# Nanobody design against a bacterial NTF2 family protein

The target is a bacterial protein of the nuclear transport factor 2 (NTF2) family, possibly a single domain of it.

Target sequence: MRREEVATFAAQWAAAWNRADVEAVLAHFHDDIVFTSPTALAVAGTATVHGKPALRAYWRAALAGIGTLHFTVDRVLWDPASRELAIIYVSRVDGRVRRMSENLRFGEDGLIIAAEVFHGVAGED

One side of its site is helical and largely nonpolar, with W17, T39, A42, V43, Y58 and A61 to L63, followed by the A64 to I66 loop. Strands contribute L69, F71, S91, V93, R96, R98, M100 and H119, and another loop carries D94.

Starting nanobody (VHH): QLQLVESGGGLVQAGGSMRLSCAASRNIGSYLVGWHRQAPGKQRELVAKIFADLIRYADSVKGRFTISRDNTKNTVYLQMNSLKVEDTAVYYCAALNVMNGEEYWGQGTQVTVSS

Co-folded model of the target and the binder:
Amino acid sequence: MRREEVATFAAQWAAAWNRADVEAVLAHFHDDIVFTSPTALAVAGTATVHGKPALRAYWRAALAGIGTLHFTVDRVLWDPASRELAIIYVSRVDGRVRRMSENLRFGEDGLIIAAEVFHGVAGED
Amino acid sequence: QLQLVESGGGLVQAGGSMRLSCAASRNIGSYLVGWHRQAPGKQRELVAKIFADLIRYADSVKGRFTISRDNTKNTVYLQMNSLKVEDTAVYYCAALNVMNGEEYWGQGTQVTVSS
Repeated sequence: MRREEVATFAAQWAAAWNRADVEAVLAHFHDDIVFTSPTALAVAGTATVHGKPALRAYWRAALAGIGTLHFTVDRVLWDPASRELAIIYVSRVDGRVRRMSENLRFGEDGLIIAAEVFHGVAGED
Repeated sequence: QLQLVESGGGLVQAGGSMRLSCAASRNIGSYLVGWHRQAPGKQRELVAKIFADLIRYADSVKGRFTISRDNTKNTVYLQMNSLKVEDTAVYYCAALNVMNGEEYWGQGTQVTVSS
């Protein structure tokens, strides 16, 4: 994937989240996706969520009751040899701001086979 | 901005029951909500937590305490039965936003169990 194509993907990824369109985000994911998150560890006692059905349920539960959510892409980092994309973005959820990275690994079929979210510095604005 | 207010604490005799409430200033259905406690001279410890249908308890309270939620009231409860003197502590409510890791804490409510 060319660098311009990954920047377009990141913009589309952020737009889908900004619509709370969980299915649009999941459409990029392999059925056997492995999703890793610090908050999944806090919730389930294990840092990983396996498979689309579990990830769908996790994200729909997490979005229930959020008043506002807005992700702004800062930049992307792409390694074509490993097919890894890091989307560095600013998360605004109900007025609380945090810098984040969504690290994605693509399989040969172009679907995301692994994802990990990193929670960065918190702020008010 | 999420605010959490605990209530329902006080003095109770050993063997008694008490119900704590954690009232949120807005919907917390998408949050991991936990009850923690801190006894004098001890570290704060998790008592119970709830996220969607996932509920976990500390071993020391299993079978005696029940966490529940009422989303119509934005409130999470801790029902404490068969209370022991060692349950004496300040009880805190905490909420963690699983989308970005933001964490909120209440100011606590005192529970005192007398023999």

Each chain is numbered sequentially, without an antibody numbering scheme. All structures and binding outcomes here are computational estimates, and none has been measured.

## E102->A

Binder E102, in CDR3, lies against target R96 and forms salt bridges with R96 and R98. For the E102->A variant, the predicted affinity improves, and it becomes the parent sequence.

Alanine still touches target R96, and binder N100 gains hydrogen bonds to target S91 and the R96 backbone. This better seating may outweigh the lost salt bridges, along with binder S30's lost bond to target A62 and binder M99's lost contact with target I66.

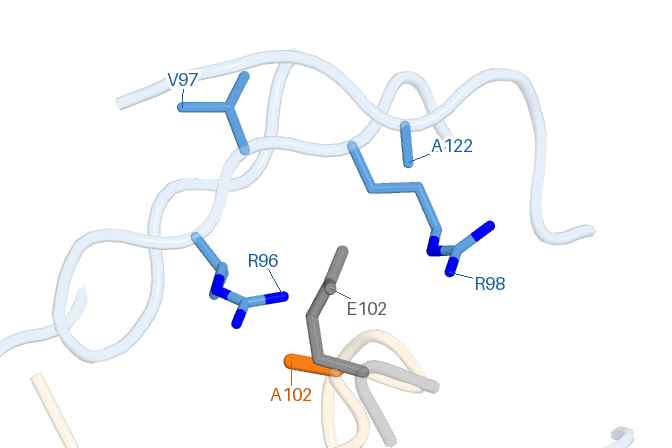
E102->A, with the old side chain gray, the new one orange, and target R96, V97, R98 and A122 blue. Throughout, dashed lines are the polar contacts of just the one model drawn; the description keeps to bonds found in a majority of the models.

## L96->T

Binder L96, in CDR3, rests on target T39. The L96->T variant is predicted to be a worse binder than the parent sequence.

Threonine hardly reaches T39, and binder R26 stops packing against target D94. The shorter, more polar side chain probably gives up more than a new contact between binder N97 and target V93 returns.

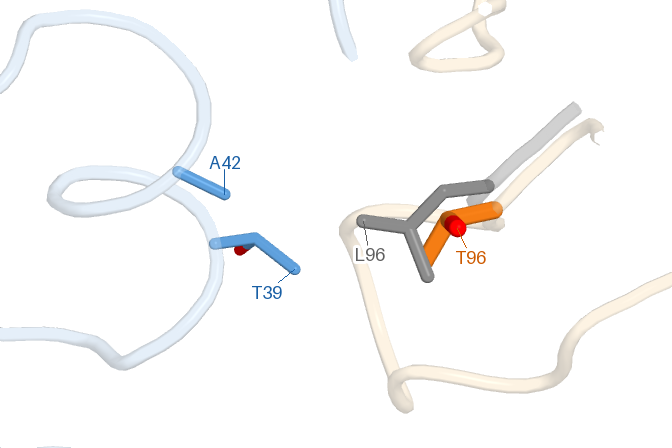
L96->T beside target T39 and A42.

## L32->V

Binder L32, in CDR1, covers target A42 and V43. Modelling L32->V suggests much poorer binding.

Valine reaches only V43, and binder S30 loses its hydrogen bonds and packing with target A64. Despite new contacts elsewhere, the shorter, beta-branched residue seems to unsettle CDR1.

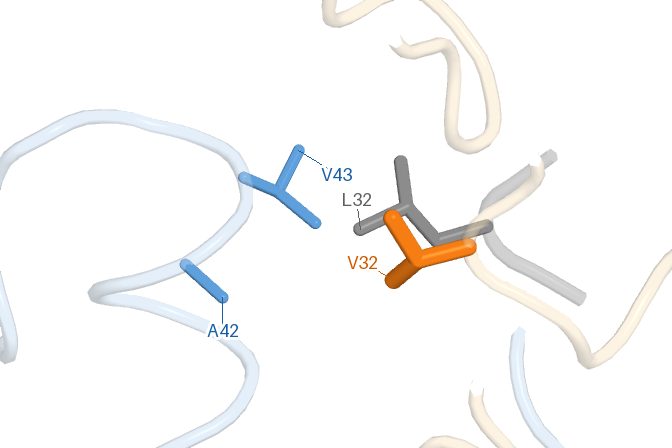
L32->V beside target A42 and V43.

## L32->F

The same leucine over target A42 and V43 becomes aromatic. It would seem that L32->F leaves predicted affinity far lower.

No reliable bound arrangement emerges, so there are no contacts to interpret. The ring may be too bulky to fit against this helix.

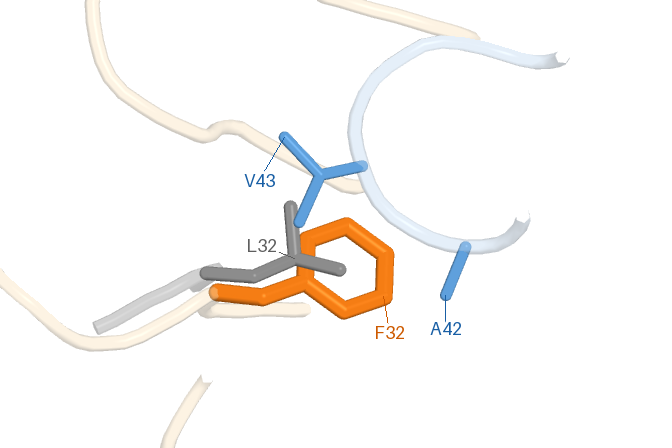
L32->F with target A42 and V43.

## K49->M

Binder K49, in CDR2, donates a hydrogen bond to the backbone of target A42. The computed verdict on K49->M is a loss.

Methionine leans on target V43 instead, and binder S30 picks up target G65. Methionine has much of lysine's reach but no amine, so the missing hydrogen bond is the likely cost.

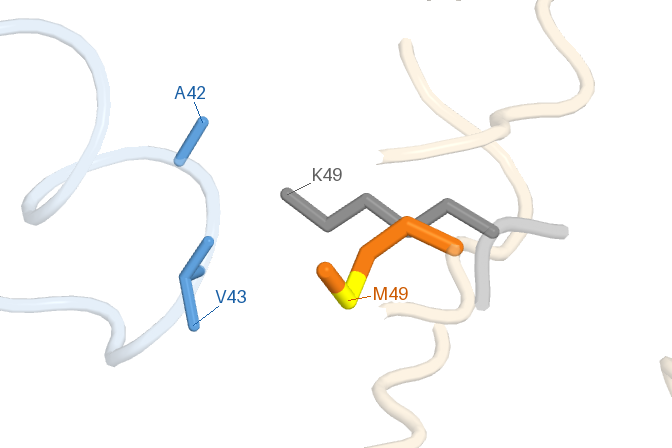
K49->M near target A42 and V43.

## S30->R

Binder S30, in CDR1, sits against target A62 and A64 and hydrogen-bonds to the A64 backbone. In the model, S30->R appears to impair binding severely.

The binder cannot be placed with confidence. The main chains approach closely here, plausibly leaving no room for arginine.

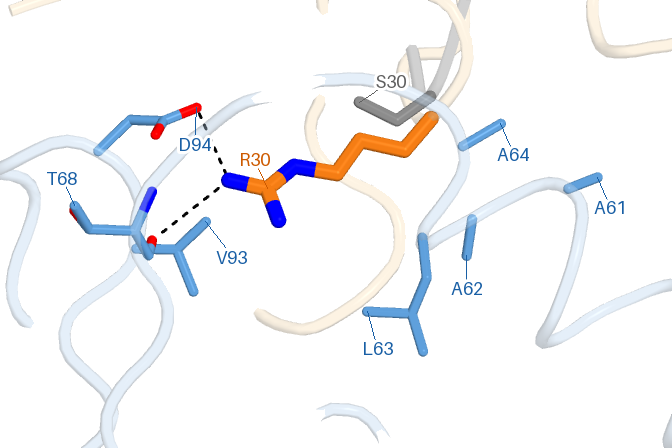
S30->R with target A61 to A64, T68, V93 and D94.

## K49->I

Isoleucine replaces the binder lysine that bonds to the target A42 backbone. For the K49->I variant, the predicted affinity declines.

Isoleucine touches A42 without bonding to it, while binder S30 trades target A62 for G65. As with methionine, nonpolar contact seems a poor substitute for a hydrogen bond to the backbone.

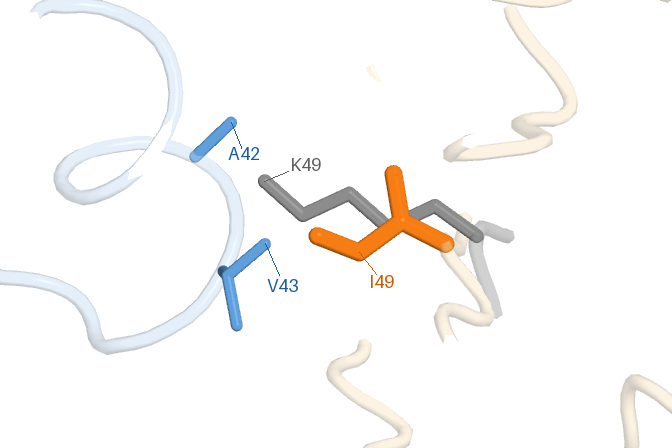
K49->I near target A42 and V43.

## Y31->K

Binder Y31, in CDR1, hydrogen-bonds to target D94. The Y31->K variant is expected to be a far worse binder than the parent sequence.

Lysine could in principle pair with the aspartate, but the predicted complex is too uncertain to explain the result.

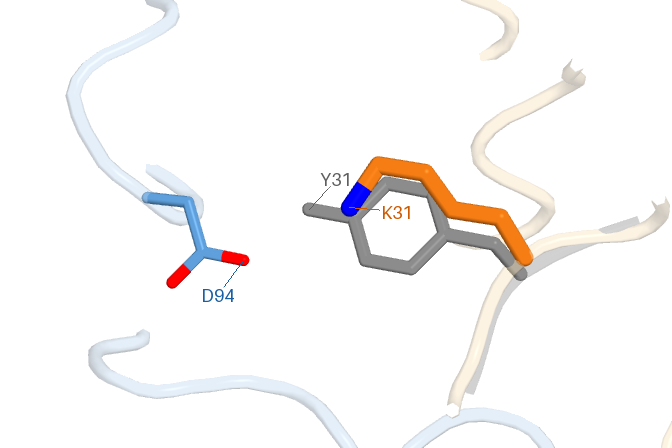
Y31->K with target D94.

## L32->A

This substitution removes most of the binder side chain spanning target A42 and V43. Modelling L32->A suggests poorer binding.

Alanine retains only V43, and binder R56 gains a hydrogen bond to the target A42 backbone. The penalty is smaller than valine's, so length alone cannot explain it. One possible reason is that binder S30 keeps its hold on target A64.

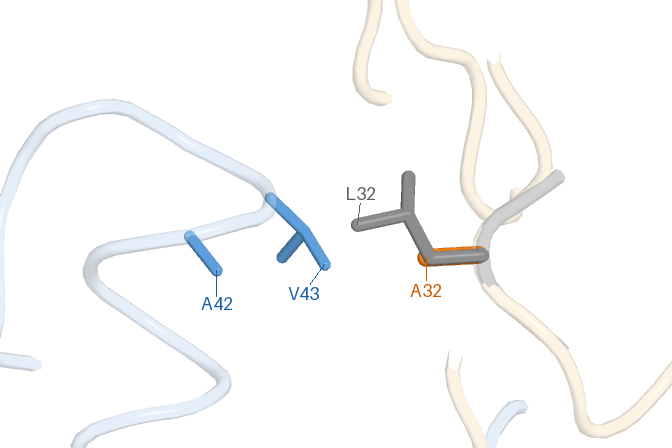
L32->A beside target A42 and V43.

## G29->N

Binder G29, in CDR1, only grazes target A61 and A64. It would seem that G29->N leaves predicted affinity higher, and the substitution joins the parent sequence.

Asparagine touches those residues just as lightly, while binder N97 gains contact with target V93. The local contacts do not explain the improvement, though replacing glycine may restrict the loop's flexibility usefully.

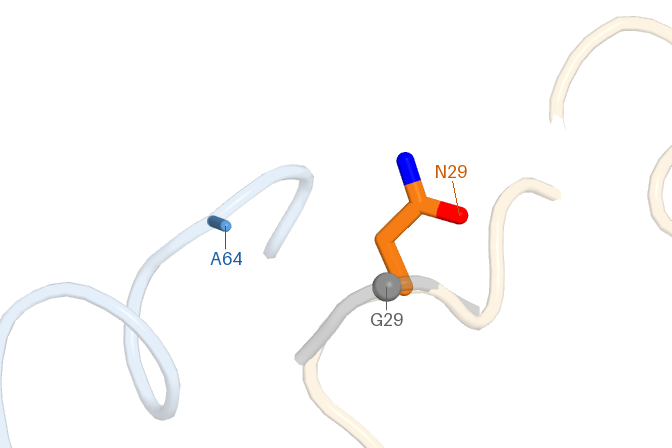
G29->N near target A64.

## N97->I

Binder N97, in CDR3, now lies against target V93. The computed verdict on N97->I is neutral, and the parent sequence keeps asparagine.

Isoleucine contacts target V93 and R96, and binder Q1 bonds to target D125. Binder S30 gains a bond to target G65 but loses its main-chain bond with A64. Binder F51 and V98 lose packing against target Y58 and T39, respectively. The gains and losses seem to cancel.

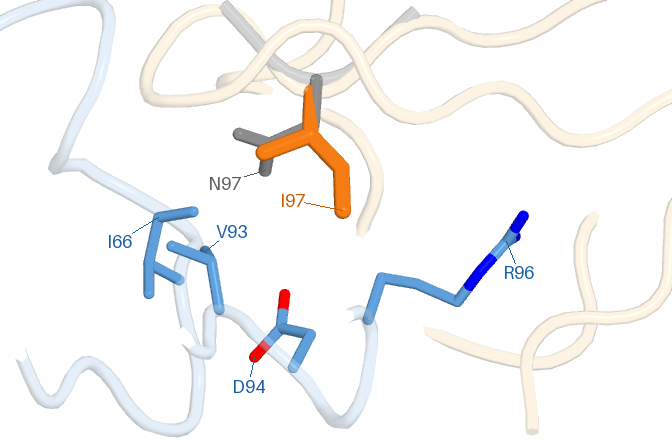
N97->I among target I66, V93, D94 and R96.

## N100->S

Binder N100, in CDR3, nestles against target S91, V93 and M100. It hydrogen-bonds to target S91 and the R96 backbone and, through its own backbone, to target R98. As modelled, N100->S appears to impair binding greatly.

No dependable complex is predicted. Serine is probably too short to span the same polar partners.

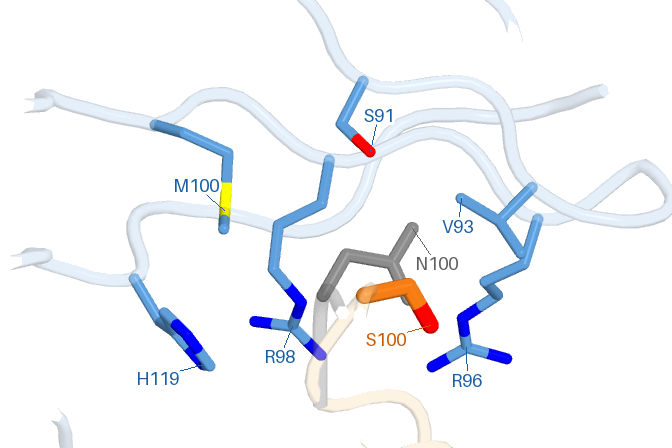
N100->S with target S91, V93, R96, R98, M100 and H119.

## Y31->K with N29 present

In the updated parent sequence, binder Y31 still hydrogen-bonds to target D94. For this Y31->K variant, the predicted affinity declines sharply.

Lysine forms a salt bridge with D94, but binder R26 loses its packing there. Binder N100 adds a contact with target R98. Both lysine variants suggest that charge pairing cannot replace tyrosine, whose ring may support the shape of CDR1.

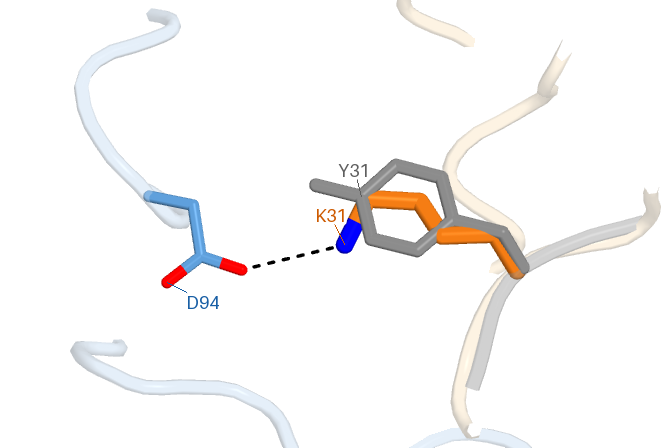
Y31->K beside target D94.

## G101->Q

Binder G101, in CDR3, makes only glancing contact with target T39, R98 and H119. The G101->Q variant is predicted to be a much worse binder than the parent sequence.

Glutamine bonds to R98 and rests on H119, and its binder neighbours gain contacts too. However, binder L96 leaves target T39, and target D94 loses binder Y31's hydrogen bond and binder R26's packing. Accommodating a side chain here may shift the binder off those anchors.

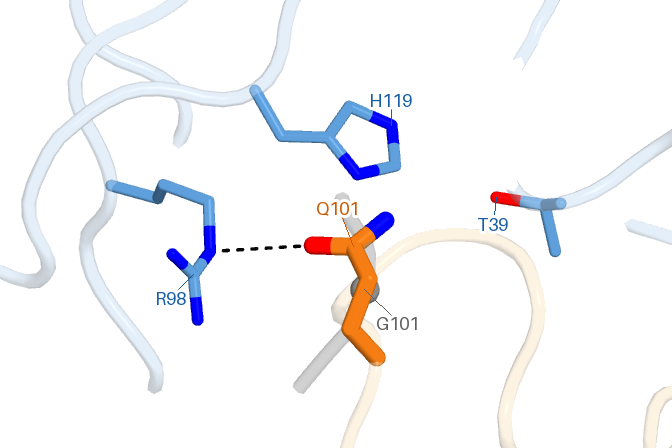
G101->Q among target T39, R98 and H119.

## N100->W

Tryptophan replaces the binder asparagine linking target S91 to the R96 backbone. Modelling N100->W suggests far poorer binding.

The ring lies against target V93, R96 and R98, and the main-chain bond to R98 survives. Asparagine's other hydrogen bonds disappear, and binder R26 and Y31 disengage from target D94. The indole probably cannot fit where the amide sits.

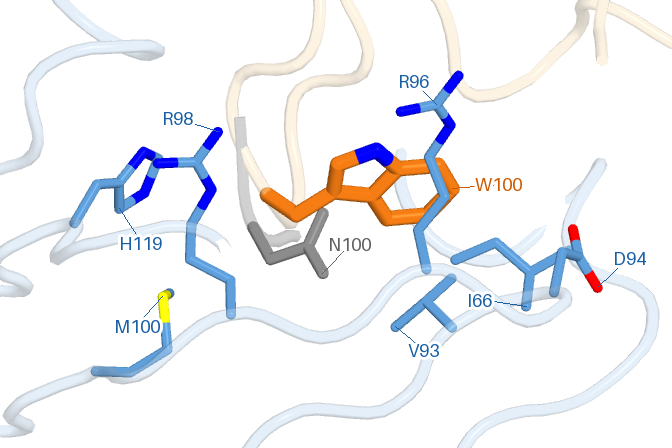
N100->W with target V93, D94, R96, R98 and M100.

## L32->W

Binder L32, against target A42 and V43, takes the largest side chain. It would seem that L32->W leaves predicted affinity much lower.

As with phenylalanine, no convincing binding mode is found, consistent with a space too tight for an aromatic ring.

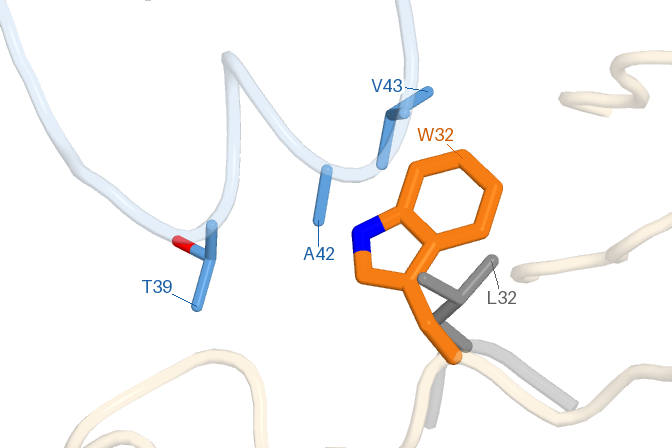
L32->W with target A42 and V43.

## S30->G

Binder S30 now contacts target A62, L63 and A64 and hydrogen-bonds to the A64 backbone. The computed verdict on S30->G is a gain, and glycine is carried forward.

Only the main-chain hydrogen bond with A64 remains, so added contact is not the explanation. Glycine may permit that bond with less crowding or strain, which also fits the result for arginine.

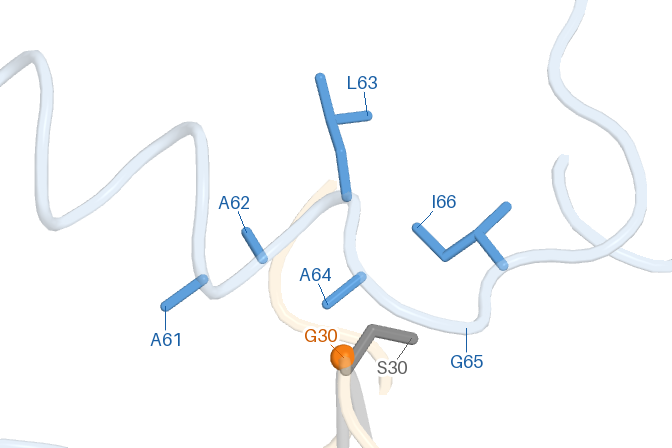
S30->G along target A61 to I66.

## N100->H

Binder N100 still bonds to target S91, R96 and R98 and touches target V93 and M100. In the model, N100->H appears to impair binding.

Histidine packs widely along the strand and bonds to the backbone of target R96, V97 and R98, but loses the S91 bond and M100 contact. Binder M99 leaves target L63 and L69, and binder N97 leaves target V93. The ring may lift CDR3 off its nonpolar partners.

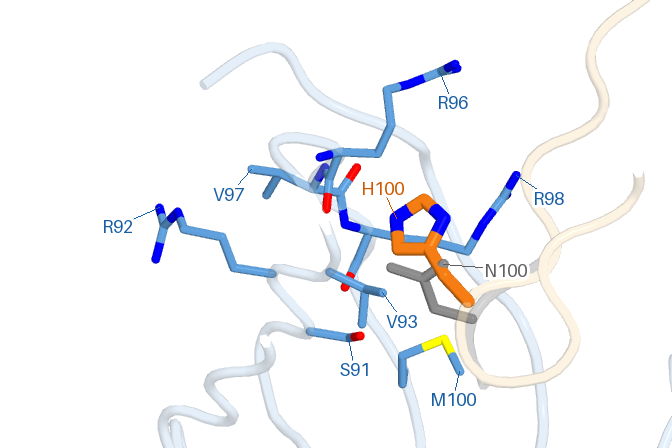
N100->H among target S91, V93, R96, V97, R98 and M100.

## N97->L

Binder N97 presents a polar amide to nonpolar target V93. For the N97->L variant, the predicted affinity improves, and the substitution is kept.

Leucine stays on V93, binder M99 joins it there, and binder Y104 bonds to target R96. Binder V98 and N100 lose packing against target T39 and S91, respectively. Leucine plausibly suits valine better than an amide does. Isoleucine's neutral result suggests that shape also matters, although it comes from a different parent sequence.

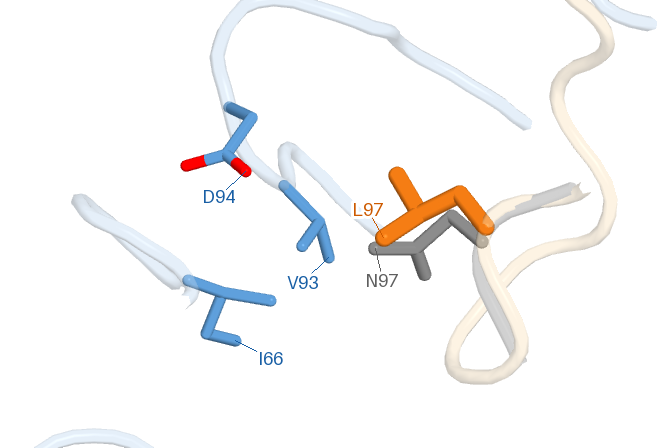
N97->L near target I66, V93 and D94.

## E102->A + G29->N + S30->G + N97->L

This combination is the best design overall. It is predicted to bind far better than the starting nanobody, and its interface is modelled with confidence.

Final sequence: QLQLVESGGGLVQAGGSMRLSCAASRNINGYLVGWHRQAPGKQRELVAKIFADLIRYADSVKGRFTISRDNTKNTVYLQMNSLKVEDTAVYYCAALLVMNGAEYWGQGTQVTVSS

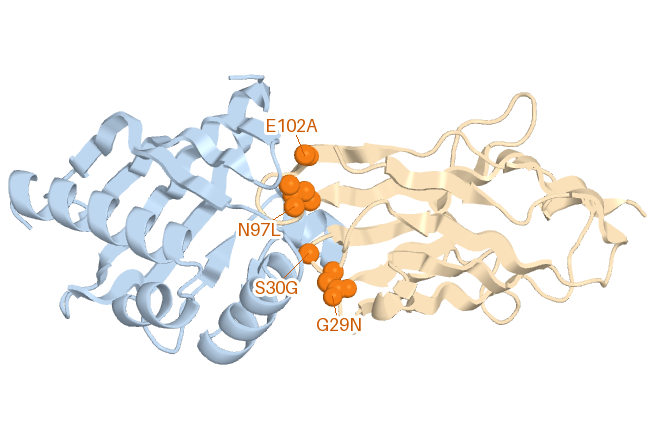
The whole final complex, with the target pale blue, the binder pale orange and side chains that differ from the start as orange spheres.

## What the target wants from a binder

The predictions favor a CDR3 that combines nonpolar packing with well-placed hydrogen bonds. Binder M99 lies among target W17, A62, L63, L69 and V93. Binder V98 touches target Y58 and A62 and bonds through its backbone to T39. Leucine is preferred at binder 96 and 97, against target T39 and V93. Binder 100 favors asparagine over serine, histidine and tryptophan, probably because it fits between target S91 and the R96 backbone. Small residues suit binder 101 and 102, with glycine and alanine preferred.

In CDR1, the predictions favor N29, G30 against the target A64 backbone, Y31 alongside R26 at target D94, and L32 across target A42 and V43. In CDR2, they favor K49 as a donor to the target A42 backbone. Binder F51, which is never varied, covers target V43, Y58, A61 and A62.

The models argue against arginine at binder 30, lysine at 31, smaller or aromatic residues at 32, nonpolar replacements at 49, threonine at 96 and glutamine at 101. Salt bridges and extra contacts are unreliable guides here, so a substitution is best judged by how the whole modelled interface responds.